# Reading a nanobody interface on a bacterial phosphonomutase

A small serine on a helix near the N terminus lies at the center of this site on a bacterial phosphonomutase. The helix mixes nonpolar and charged side chains, and loops flank it. The binder is a 123-residue nanobody. All structures and binding effects here come from computation, and experiments might tell a different story.

Target sequence: MGNNEKGAIFRSLHRAGQPLALFNVWDAGSARVVADAGAVALATGSWSVAAANGFVDGEQMPRALMMEVLERIVRATDLPVTVDLESGYGERPEDVAETIAMSIRAGAIGCNLEDSFPSTGELRDVDEAAARIAAARQAADRAGVDYFINARTDVFFKAATETHDERLLDATLARARAYAAAGADGLFVPGLRSPALIRALTAASPLPVNVMRVAETPTLAELAEYGVARISHGPYPYLQAMKTLAALVKQGG

Starting nanobody: QVQLQESGGGLVQAGDSLRLSCAASGRTFSDLNMGWFRQAPGKEREFVAASFSTIYYKDSVKGRFTISRNNAKNTVYLQMNSLKPEDTAVYYCVAIDVTTPPGTNFLTVSMYWGQGTQVTVSS

Computed backbone of the complex, before any changes:
């Protein structure tokens, strides 16, 4: 199956109210396991890939090494693969464009691209983040791949949960409009958990909404009811696998 | 099972317009993700336009091509304006059927192709 066919399939899976559940993988082995378990698409998460290779998150893993890991994941399956590119590995929009081009050469058909600085976690200015998304869009279009740009905004993620309110929702929606205009295909809002805020976001967002599921978030059925199009699980699959391995060791096998 | 039949191809001159049609049968049409791909000689098939949850286009055809659908006729259309020699290709209708089988939480994905219709744009 060609990359343009995989890209079209991946895009078609983003349906409000019928969310795509994605599980992050970190190597060829986990990719095969998740695919054999019935997944229709795969994702990487930067935290799990970094941990599996002995690095900390925050663009500390060399870009070339991350692309080698991505390539091995892509080769392990015929499924569409989307890659977590963090903040895009560089200061300038041209650096983001090169990172996108590298991911396409490795066989990815989509990415997460976040609007925070990797070292501090602070949010980039809206116009700066939008320019980086525009560079990513242009790079994918030059490569001729139907590439899904999932724009991650950390507005809720950076804020303490008890402070989550309509002001943060309005800030998120302003970013969503700017990112859609810049060529994003989806909006990823980690940290958002409130049912009322999720409903308000999905009702007003110009983009399909992706939320990250944790223990305190609504169920899959509730998120579907709220109009969510995609559900991510963060590093949870990796952490559970490592916990199981540790338990086996402690019990003597 | 979905069956797709394209029509409306032909030979035209640069700058002309052409409208492709694709009739679908075998499933509830309003639930299908419909789109168009094309393949020029010696090249791989490439995406052109999609009518999924949202409508989107390959960058080189934005503003010239318009995808639309008539659910009552189970038909998707591609209106192609300001045609260029570079648009010469076999155009394929595609349907992507995404379902959740009863009693499961797993998606299944099926991709269906028409037989294609030739569009030739002479300079």
């Amino acid at each position: 199956m060609g990359n343009n066919e995989k890209g079209a399939i991946f895009r078609s899976l983003h349906r409000a109210g019928q969310p795509l559940a994605l599980f992050n993988v970190w190597d060829a082995g986990s990719a095969r396991v998740v695919a054999d378990a019935g997944a229709v698409a795969l994702a990487t998460g930067s935290w799990s890939v970094a941990a599996a290779n002995g690095f900390v998150d925050g663009e500390q893993m060399p870009r070339a090494l991350m692309m080698e890991v991505l390539e091995r994941i892509v080769r392990a399956t015929d499924l569409p693969v989307t890659v977590d590119l963090e903040s895009g590995y560089g200061e300038r929009p041209e650096d983001v464009a090169e990172t996108i081009a590298m991911s396409i050469r490795a066989g990815a058909i989509g990415c997460n691209l976040e609007d925070s600085f990797p070292s501090t976690g602070e949010l980039r200015d809206v116009d700066e983040a939008a320019a980086r998304i525009a560079a990513a869009r242009q790079a994918a279009d030059r490569a001729g791949v139907d590439y899904f740009i999932n724009a991650r905004t950390d507005v809720f993620f950076k804020a303490a949960t008890e402070t989550h309110d309509e002001r943060l929702l309005d800030a998120t929606l302003a970013r969503a409009r700017a990112y859609a205009a810049a060529g994003a295909d989806g909006l990823f809002v980690p940290g958002l958990r409130s049912p009322a805020l999720i409903r308000a976001l999905t009702a007003a967002s110009p983009l399909p909404v992706n939320v990250m599921r944790v223990a305190e978030t609504p169920t899959l059925a509730e998120l579907a009811e709220y109009g969510v199009a995609r559900i991510s699980h963060g590093p949870y699959p990796y952490l559970q696998a490592m916990k199981t391995l540790a338990a086996l060791v402690k019990q003597g096998g | 099972q979905v069956q797709l039949q394209e029509s409306g191809g032909g030979l035209v001159q640069a700058g002309d317009s052409l409208r492709l049609s694709c009739a679908a049968s075998g499933r509830t049409f309003s639930d299908l993700n419909m789109g168009w791909f094309r393949q020029a000689p010696g090249k791989e098939r490439e995406f052109v336009a999609a009518s999924f949850s949202t409508i989107y286009y390959k960058d080189s055809v934005k503003g010239r091509f318009t995808i639309s659908r008539n659910n009552a006729k189970n038909t998707v259309y591609l209106q192609m304006n300001s045609l260029k020699p570079e648009d010469t290709a076999v155009y394929y209708c595609v349907a992507i059927d995404v379902t959740t089988p009863p009693g499961t939480n797993f998606l299944t994905v099926s991709m269906y192709w028409g037989q294609g219709t030739q569009v030739t744009v002479s300079s």

Numbering runs sequentially along each chain, without an antibody scheme. Target residues are always labeled as such, and all others belong to the nanobody. Each mutant is made from, and compared with, the best design so far.

## 1. I96S

I96, in CDR3, rests against target A8, I9 and the central serine, S12. Replacing it with serine is predicted to be strongly deleterious, and the mutation is dropped. The mutant has no reliable binding pose. A short, polar side chain probably cannot cover this largely nonpolar face of the helix.

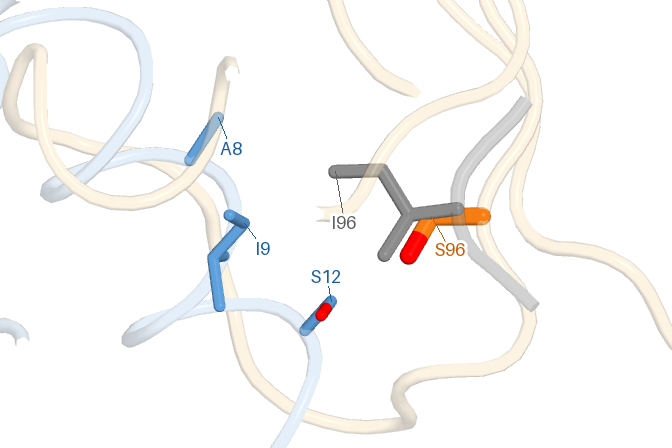
I96S laid onto the earlier design's pose beside target A8, I9 and S12, with the old side chain gray, the new one orange and target residues blue. The close-ups each come from a single predicted structure, whose polar contacts are dashed; the description keeps to bonds found in a majority of the models.

## 2. T100R and F106Q

Both positions are in CDR3, where T100 has no steady target contact and F106 only grazes target A37 and G38. Predicted affinity increases greatly, making this the best design so far.

R100 brushes target Q18, P19 and L220, and Q106 lightly touches target G38. Their neighbors change more: V98 trades target R15 for S12, L107 trades target V40 for L13, and N105 reaches target L220. The gain may come from a reseated loop, though neither mutation can be credited separately.

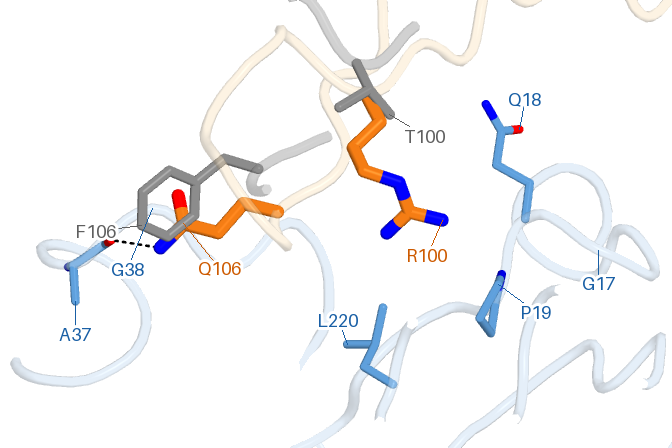
T100R and F106Q with target Q18, P19, A37, G38 and L220.

## 3. N33G

N33, in CDR1, leans on target S12. With glycine here, predicted binding is much weaker, so asparagine stays. The mutant cannot be placed on the target with confidence. Glycine may leave a gap over the serine or loosen CDR1.

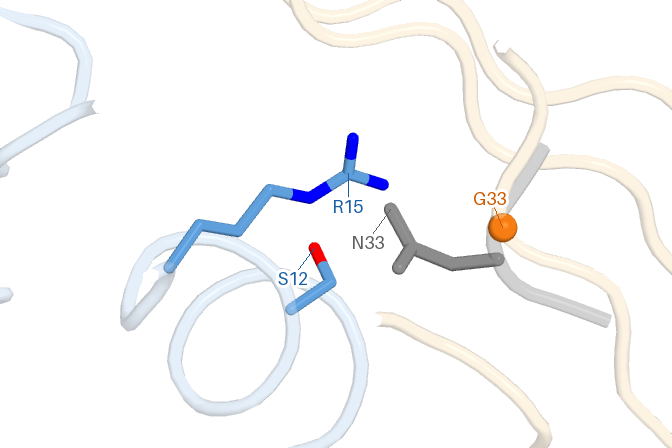
N33G with target S12 and R15.

## 4. F52G and I96V

F52, in CDR2, lies across target A8, R11 and S12, while I96 covers target A8, I9 and S12. The double mutant is predicted to bind far worse and is set aside. No dependable pose emerges. Both mutations remove nonpolar bulk from the same helix face, a plausible cause, but their shares cannot be separated.

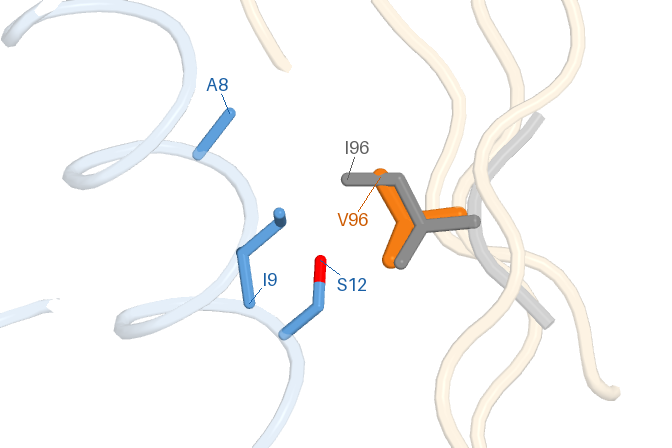
I96V with target A8, I9 and S12.

## 5. D59P

D59, in the CDR2 region, sits against target D141, putting two negative charges close together. Proline is predicted to be beneficial, and this mutant becomes the best design so far. P59 still touches target D141 but carries no charge. Relief of repulsion is the likely explanation, although proline may also stiffen the local backbone.

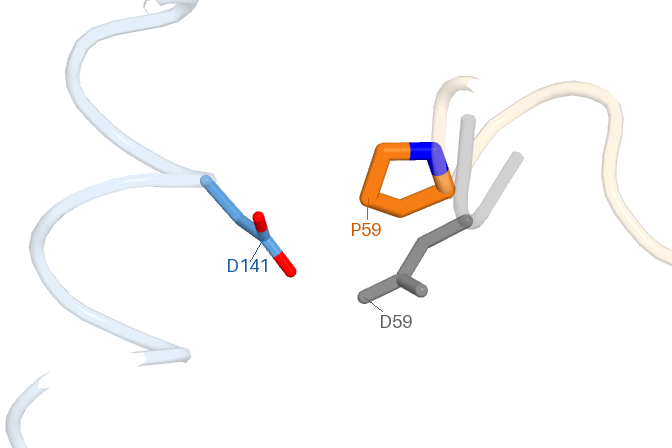
D59P with target D141.

## 6. P59D and Q106Y

P59 contacts target D141, and Q106 skims target A21, F23, G38, A39 and V40. Predicted affinity decreases, and neither mutation is kept.

D59 restores the pairing of like charges, Y106 finds no steady partner, and L107 loses target L13. Given the previous mutant, the returning aspartate could account for the decline, leaving the effect of tyrosine uncertain.

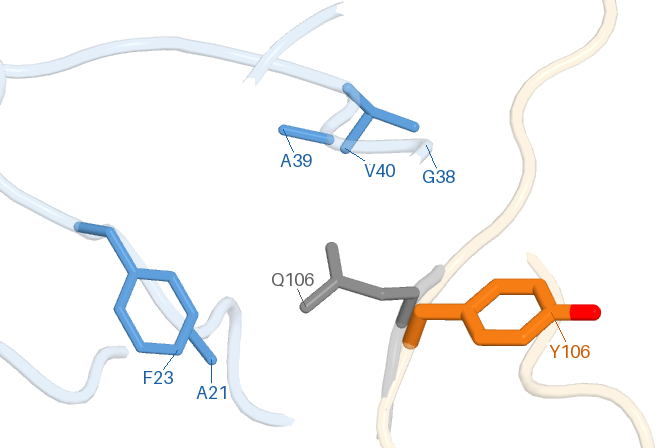
Q106Y with target A21, F23, G38, A39 and V40.

## 7. N33R and I96M

N33 and I96 both meet target S12, and I96 also touches target A8 and I9. Together the mutations are predicted to be highly deleterious, so both are discarded. The model settles on no trustworthy pose. Two longer, more flexible side chains may fit poorly around the serine, but this mutant alone cannot show which matters.

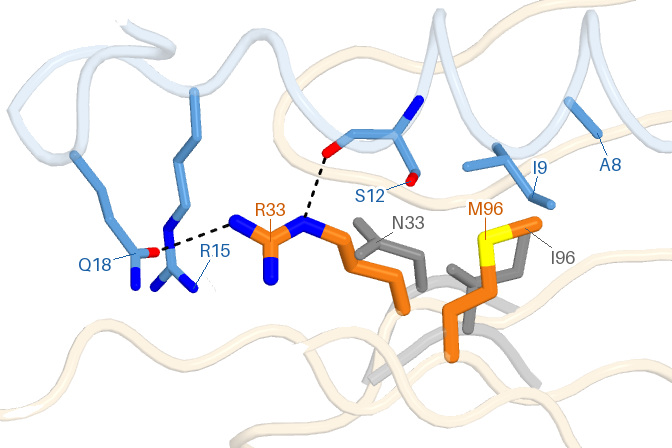
N33R and I96M with target A8, I9, S12, R15 and Q18.

## 8. N33R

Here arginine replaces N33, the CDR1 contact with target S12, while I96 stays in place. The mutation is predicted to be neutral and is not carried forward.

R33 contacts target S12 and R15 and hydrogen-bonds to target Q18 and the backbone of target S12. However, it brings positive charge near target R15, while framework F47 loses target D146 and V98 loses target S12. These effects may cancel. Since arginine alone is tolerated, the previous loss points to I96M, by itself or in combination.

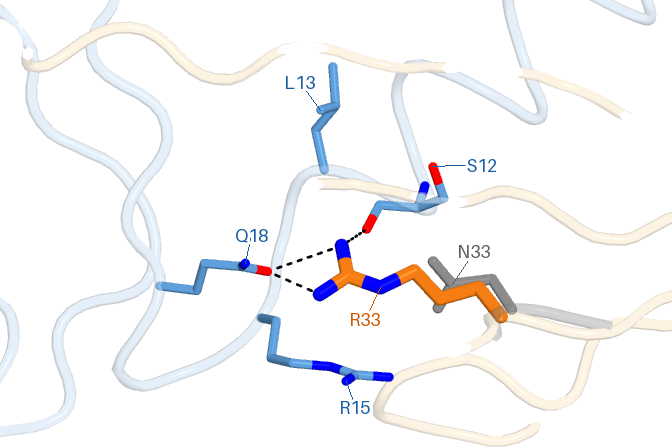
N33R with target S12, L13, R15 and Q18.

## 9. Y56W and V98F

Y56, in CDR2, lies against target R11 and D146, and V98, in CDR3, against target S12 and L13. Predicted binding is far weaker for this mutant, which is dropped.

W56 keeps target R11 but exchanges target D146 for D185. F98 retains the valine's partners and adds target R15. Meanwhile, N105 loses target L220, and L107 loses target L13 and Q18. The added bulk may displace CDR3, though either mutation could be responsible.

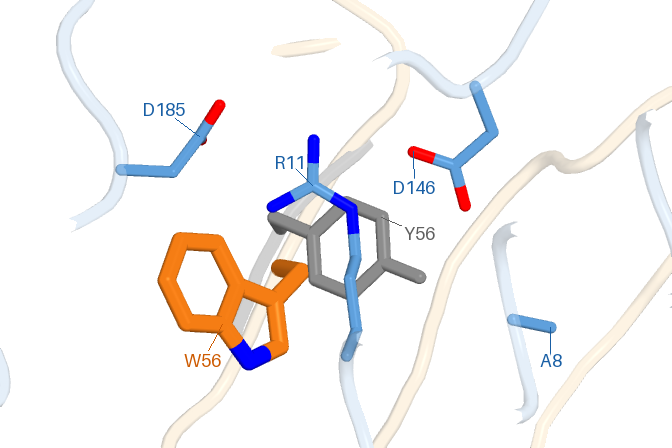
Y56W with target A8, R11, D146 and D185.

## 10. V98L and L107W

V98 touches target S12 and L13, while L107 nestles among target L13, Q18 and L20. Predicted affinity decreases sharply, and the best design so far is unchanged.

L98 keeps the same partners, but W107 moves over to target V40. N105 loses target L220 and V109 loses target L13, although Q106 gains a hydrogen bond to the backbone of target A37. Tryptophan may be too large for the leucine's niche, but a cost from V98L cannot be excluded.

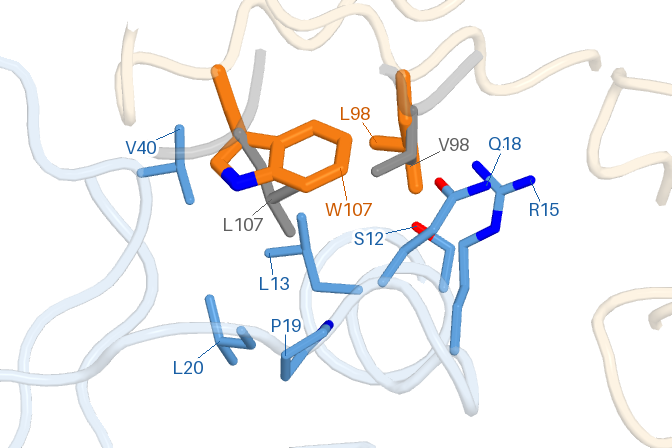
V98L and L107W with target S12, L13, Q18, L20 and V40.

## 11. D31H and I96V

D31, in CDR1, makes only glancing contact with target R15, whereas I96 spans target A8, I9 and S12. This mutant is predicted to bind worse and is not retained.

H31 forms a backbone hydrogen bond with target R15, but V96 reaches only target S12. In the framework, R45 loses its backbone hydrogen bond with target N4, and F47 loses target D146. Reduced coverage of the helix is a reasonable suspect, though D31H may contribute. A pose survives with V96 here, suggesting that F52G played a part in mutant 4.

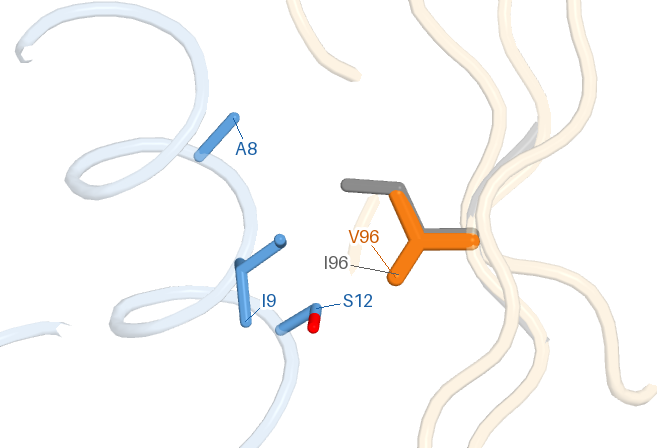
I96V with target A8, I9 and S12.

## 12. L107A

Alanine replaces the CDR3 leucine that contacts target L13, Q18 and L20. The mutation is predicted to be deleterious, so leucine stays.

A107 merely grazes target G38 and V40. R100 gains hydrogen bonds to the backbone of target L13 and Q18, and N105 shifts from target L220 to A21. V98 loses target S12, and V109 loses target L13. The new polar contacts apparently do not make up for the lost nonpolar packing.

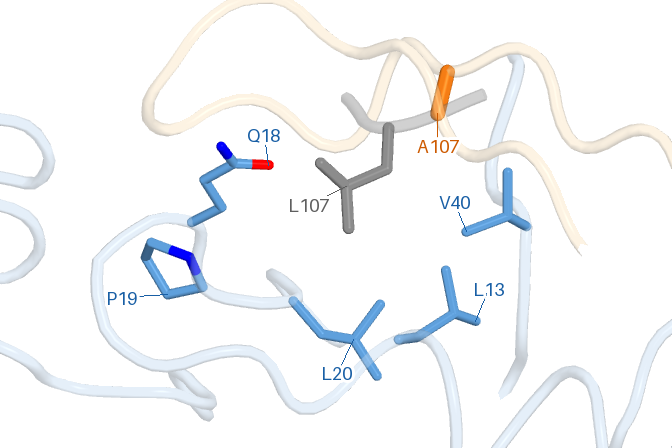
L107A with target L13, Q18, P19, L20 and V40.

## 13. L107H and V109T

L107 sits among target L13, Q18 and L20, and its CDR3 neighbor V109 meets target I9, L13 and V40. The pair of mutations is predicted to be severely deleterious and is left behind. The mutant yields no credible pose. Both changes bring polar groups to a mostly hydrophobic patch, where burying them is probably costly.

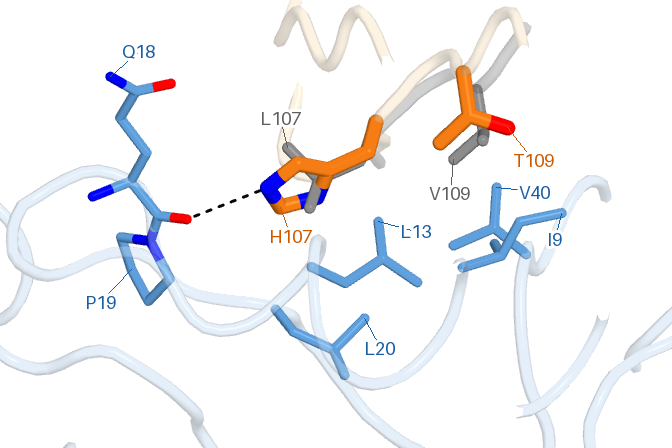
L107H and V109T with target I9, L13, Q18, L20 and V40.

## 14. F52R and L107N

F52 covers target R11 and S12, and L107 contacts target L13, Q18 and L20. Predicted affinity decreases substantially, and both original residues stay.

R52 loses the ring's packing and approaches the like charge of target R15. N107 gives up the leucine's contacts for a hydrogen bond to the backbone of target P19. R45 gains a salt bridge with target E5, and V98 touches target R15. Repulsion and lost hydrophobic contact probably outweigh these gains, in unknown proportions.

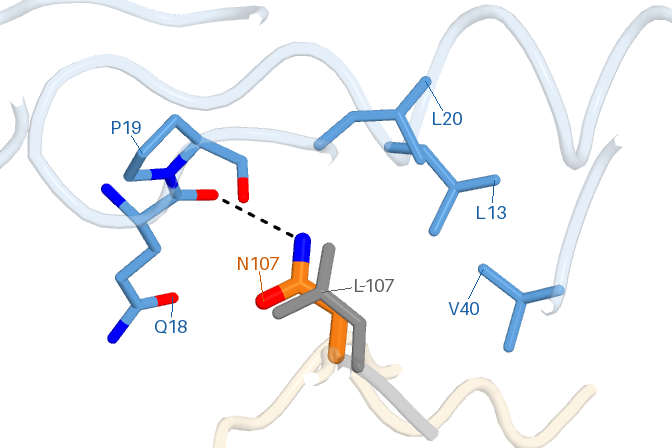
L107N with target L13, Q18, P19, L20 and V40.

## 15. V109I

Isoleucine adds one carbon to V109, which fits against target I9, L13 and V40. The mutant is predicted to bind much worse, so valine is kept. I109 touches the same residues, and the contacts do not explain the loss. A space too tight for the extra carbon is one possibility.

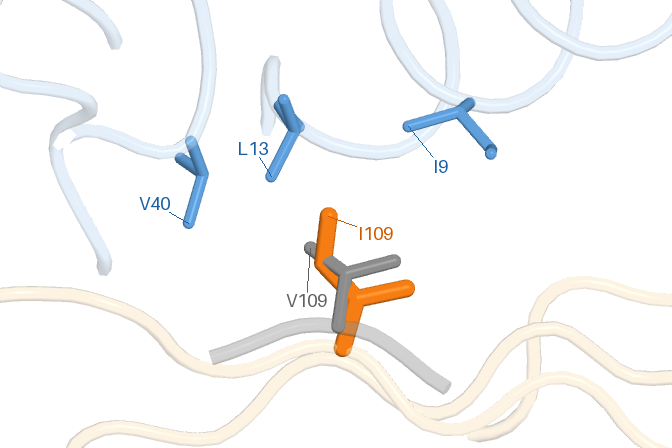
V109I with target I9, L13 and V40.

## 16. F52Y and S53I

In CDR2, F52 rests on target R11 and S12, while S53 touches target R15 and hydrogen-bonds to the backbone of target H14. Predicted binding is markedly weaker, and neither mutation is adopted.

Y52 keeps the phenylalanine's contacts, and D31 gains a backbone hydrogen bond with target R15. I53 still touches target R15 but has no hydroxyl to bond with target H14. That missing bond may matter, although the tyrosine's added hydroxyl could also fit poorly.

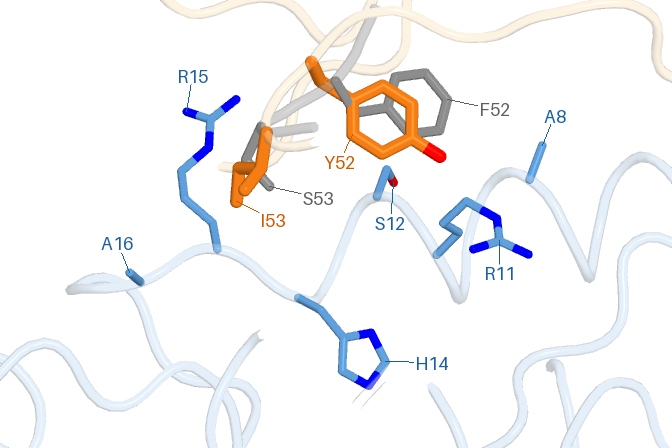
F52Y and S53I with target R11, S12, H14 and R15.

## 17. N105V and S110K

In CDR3, N105 lies against target L220, and S110 has no steady target contact. This mutant is predicted to bind better and becomes the best design so far.

V105 touches both target F23 and L220. Q106 now hydrogen-bonds to the backbone of target A21 and settles against target G38 and A39, while K110 has no steady partner. Valine plausibly suits these hydrophobic neighbors better than asparagine, but an indirect contribution from lysine remains possible.

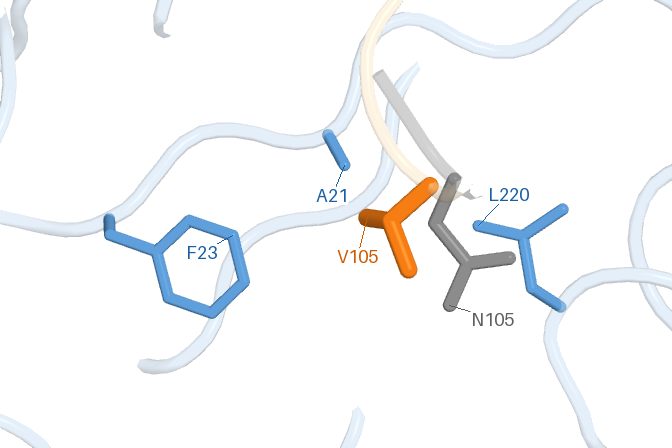
N105V with target A21, F23 and L220.

## The final design

The best design overall carries D59P, T100R, N105V, F106Q and S110K. It is predicted to bind far better than the starting nanobody, and its interface is modelled with confidence.

Final nanobody: QVQLQESGGGLVQAGDSLRLSCAASGRTFSDLNMGWFRQAPGKEREFVAASFSTIYYKPSVKGRFTISRNNAKNTVYLQMNSLKPEDTAVYYCVAIDVTRPPGTVQLTVKMYWGQGTQVTVSS

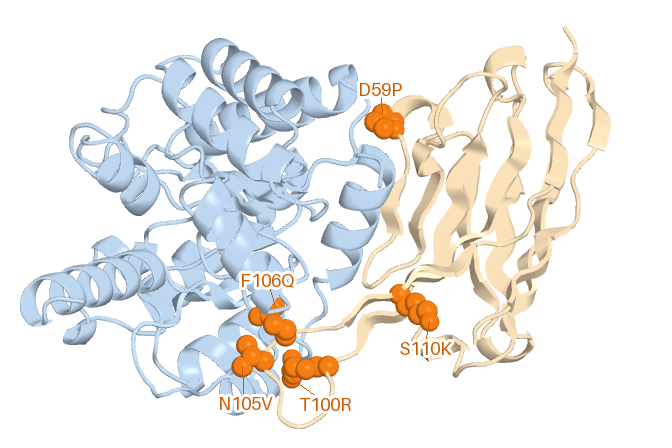
The final complex, with the target pale blue, the nanobody pale orange and the side chains that differ from the start as orange spheres.

## What this target wants from a binder

The predictions favor close, mostly nonpolar coverage of the target's N-terminal helix. Isoleucine at 96 spans target A8, I9 and S12, with F52, Y56 and V98 alongside and framework F37, R45 and W113 toward the start of the helix. Position 33 accepts asparagine or arginine, but not glycine.

Around target L13, they favor aliphatic side chains of particular sizes: leucine at 107 and valine at 109. Trimming the first to alanine or enlarging the second to isoleucine weakens predicted binding, as does every tested pair of mutations that puts polar or bulkier residues at 98, 107 or 109.

At the edges, the predictions favor uncharged proline at 59 beside target D141. They also favor R100 with Q106, and V105 with K110, each supported only as a pair. The main things to avoid are an acid facing target D141, lost bulk over the helix, and hydrogen bonds gained at the expense of hydrophobic packing.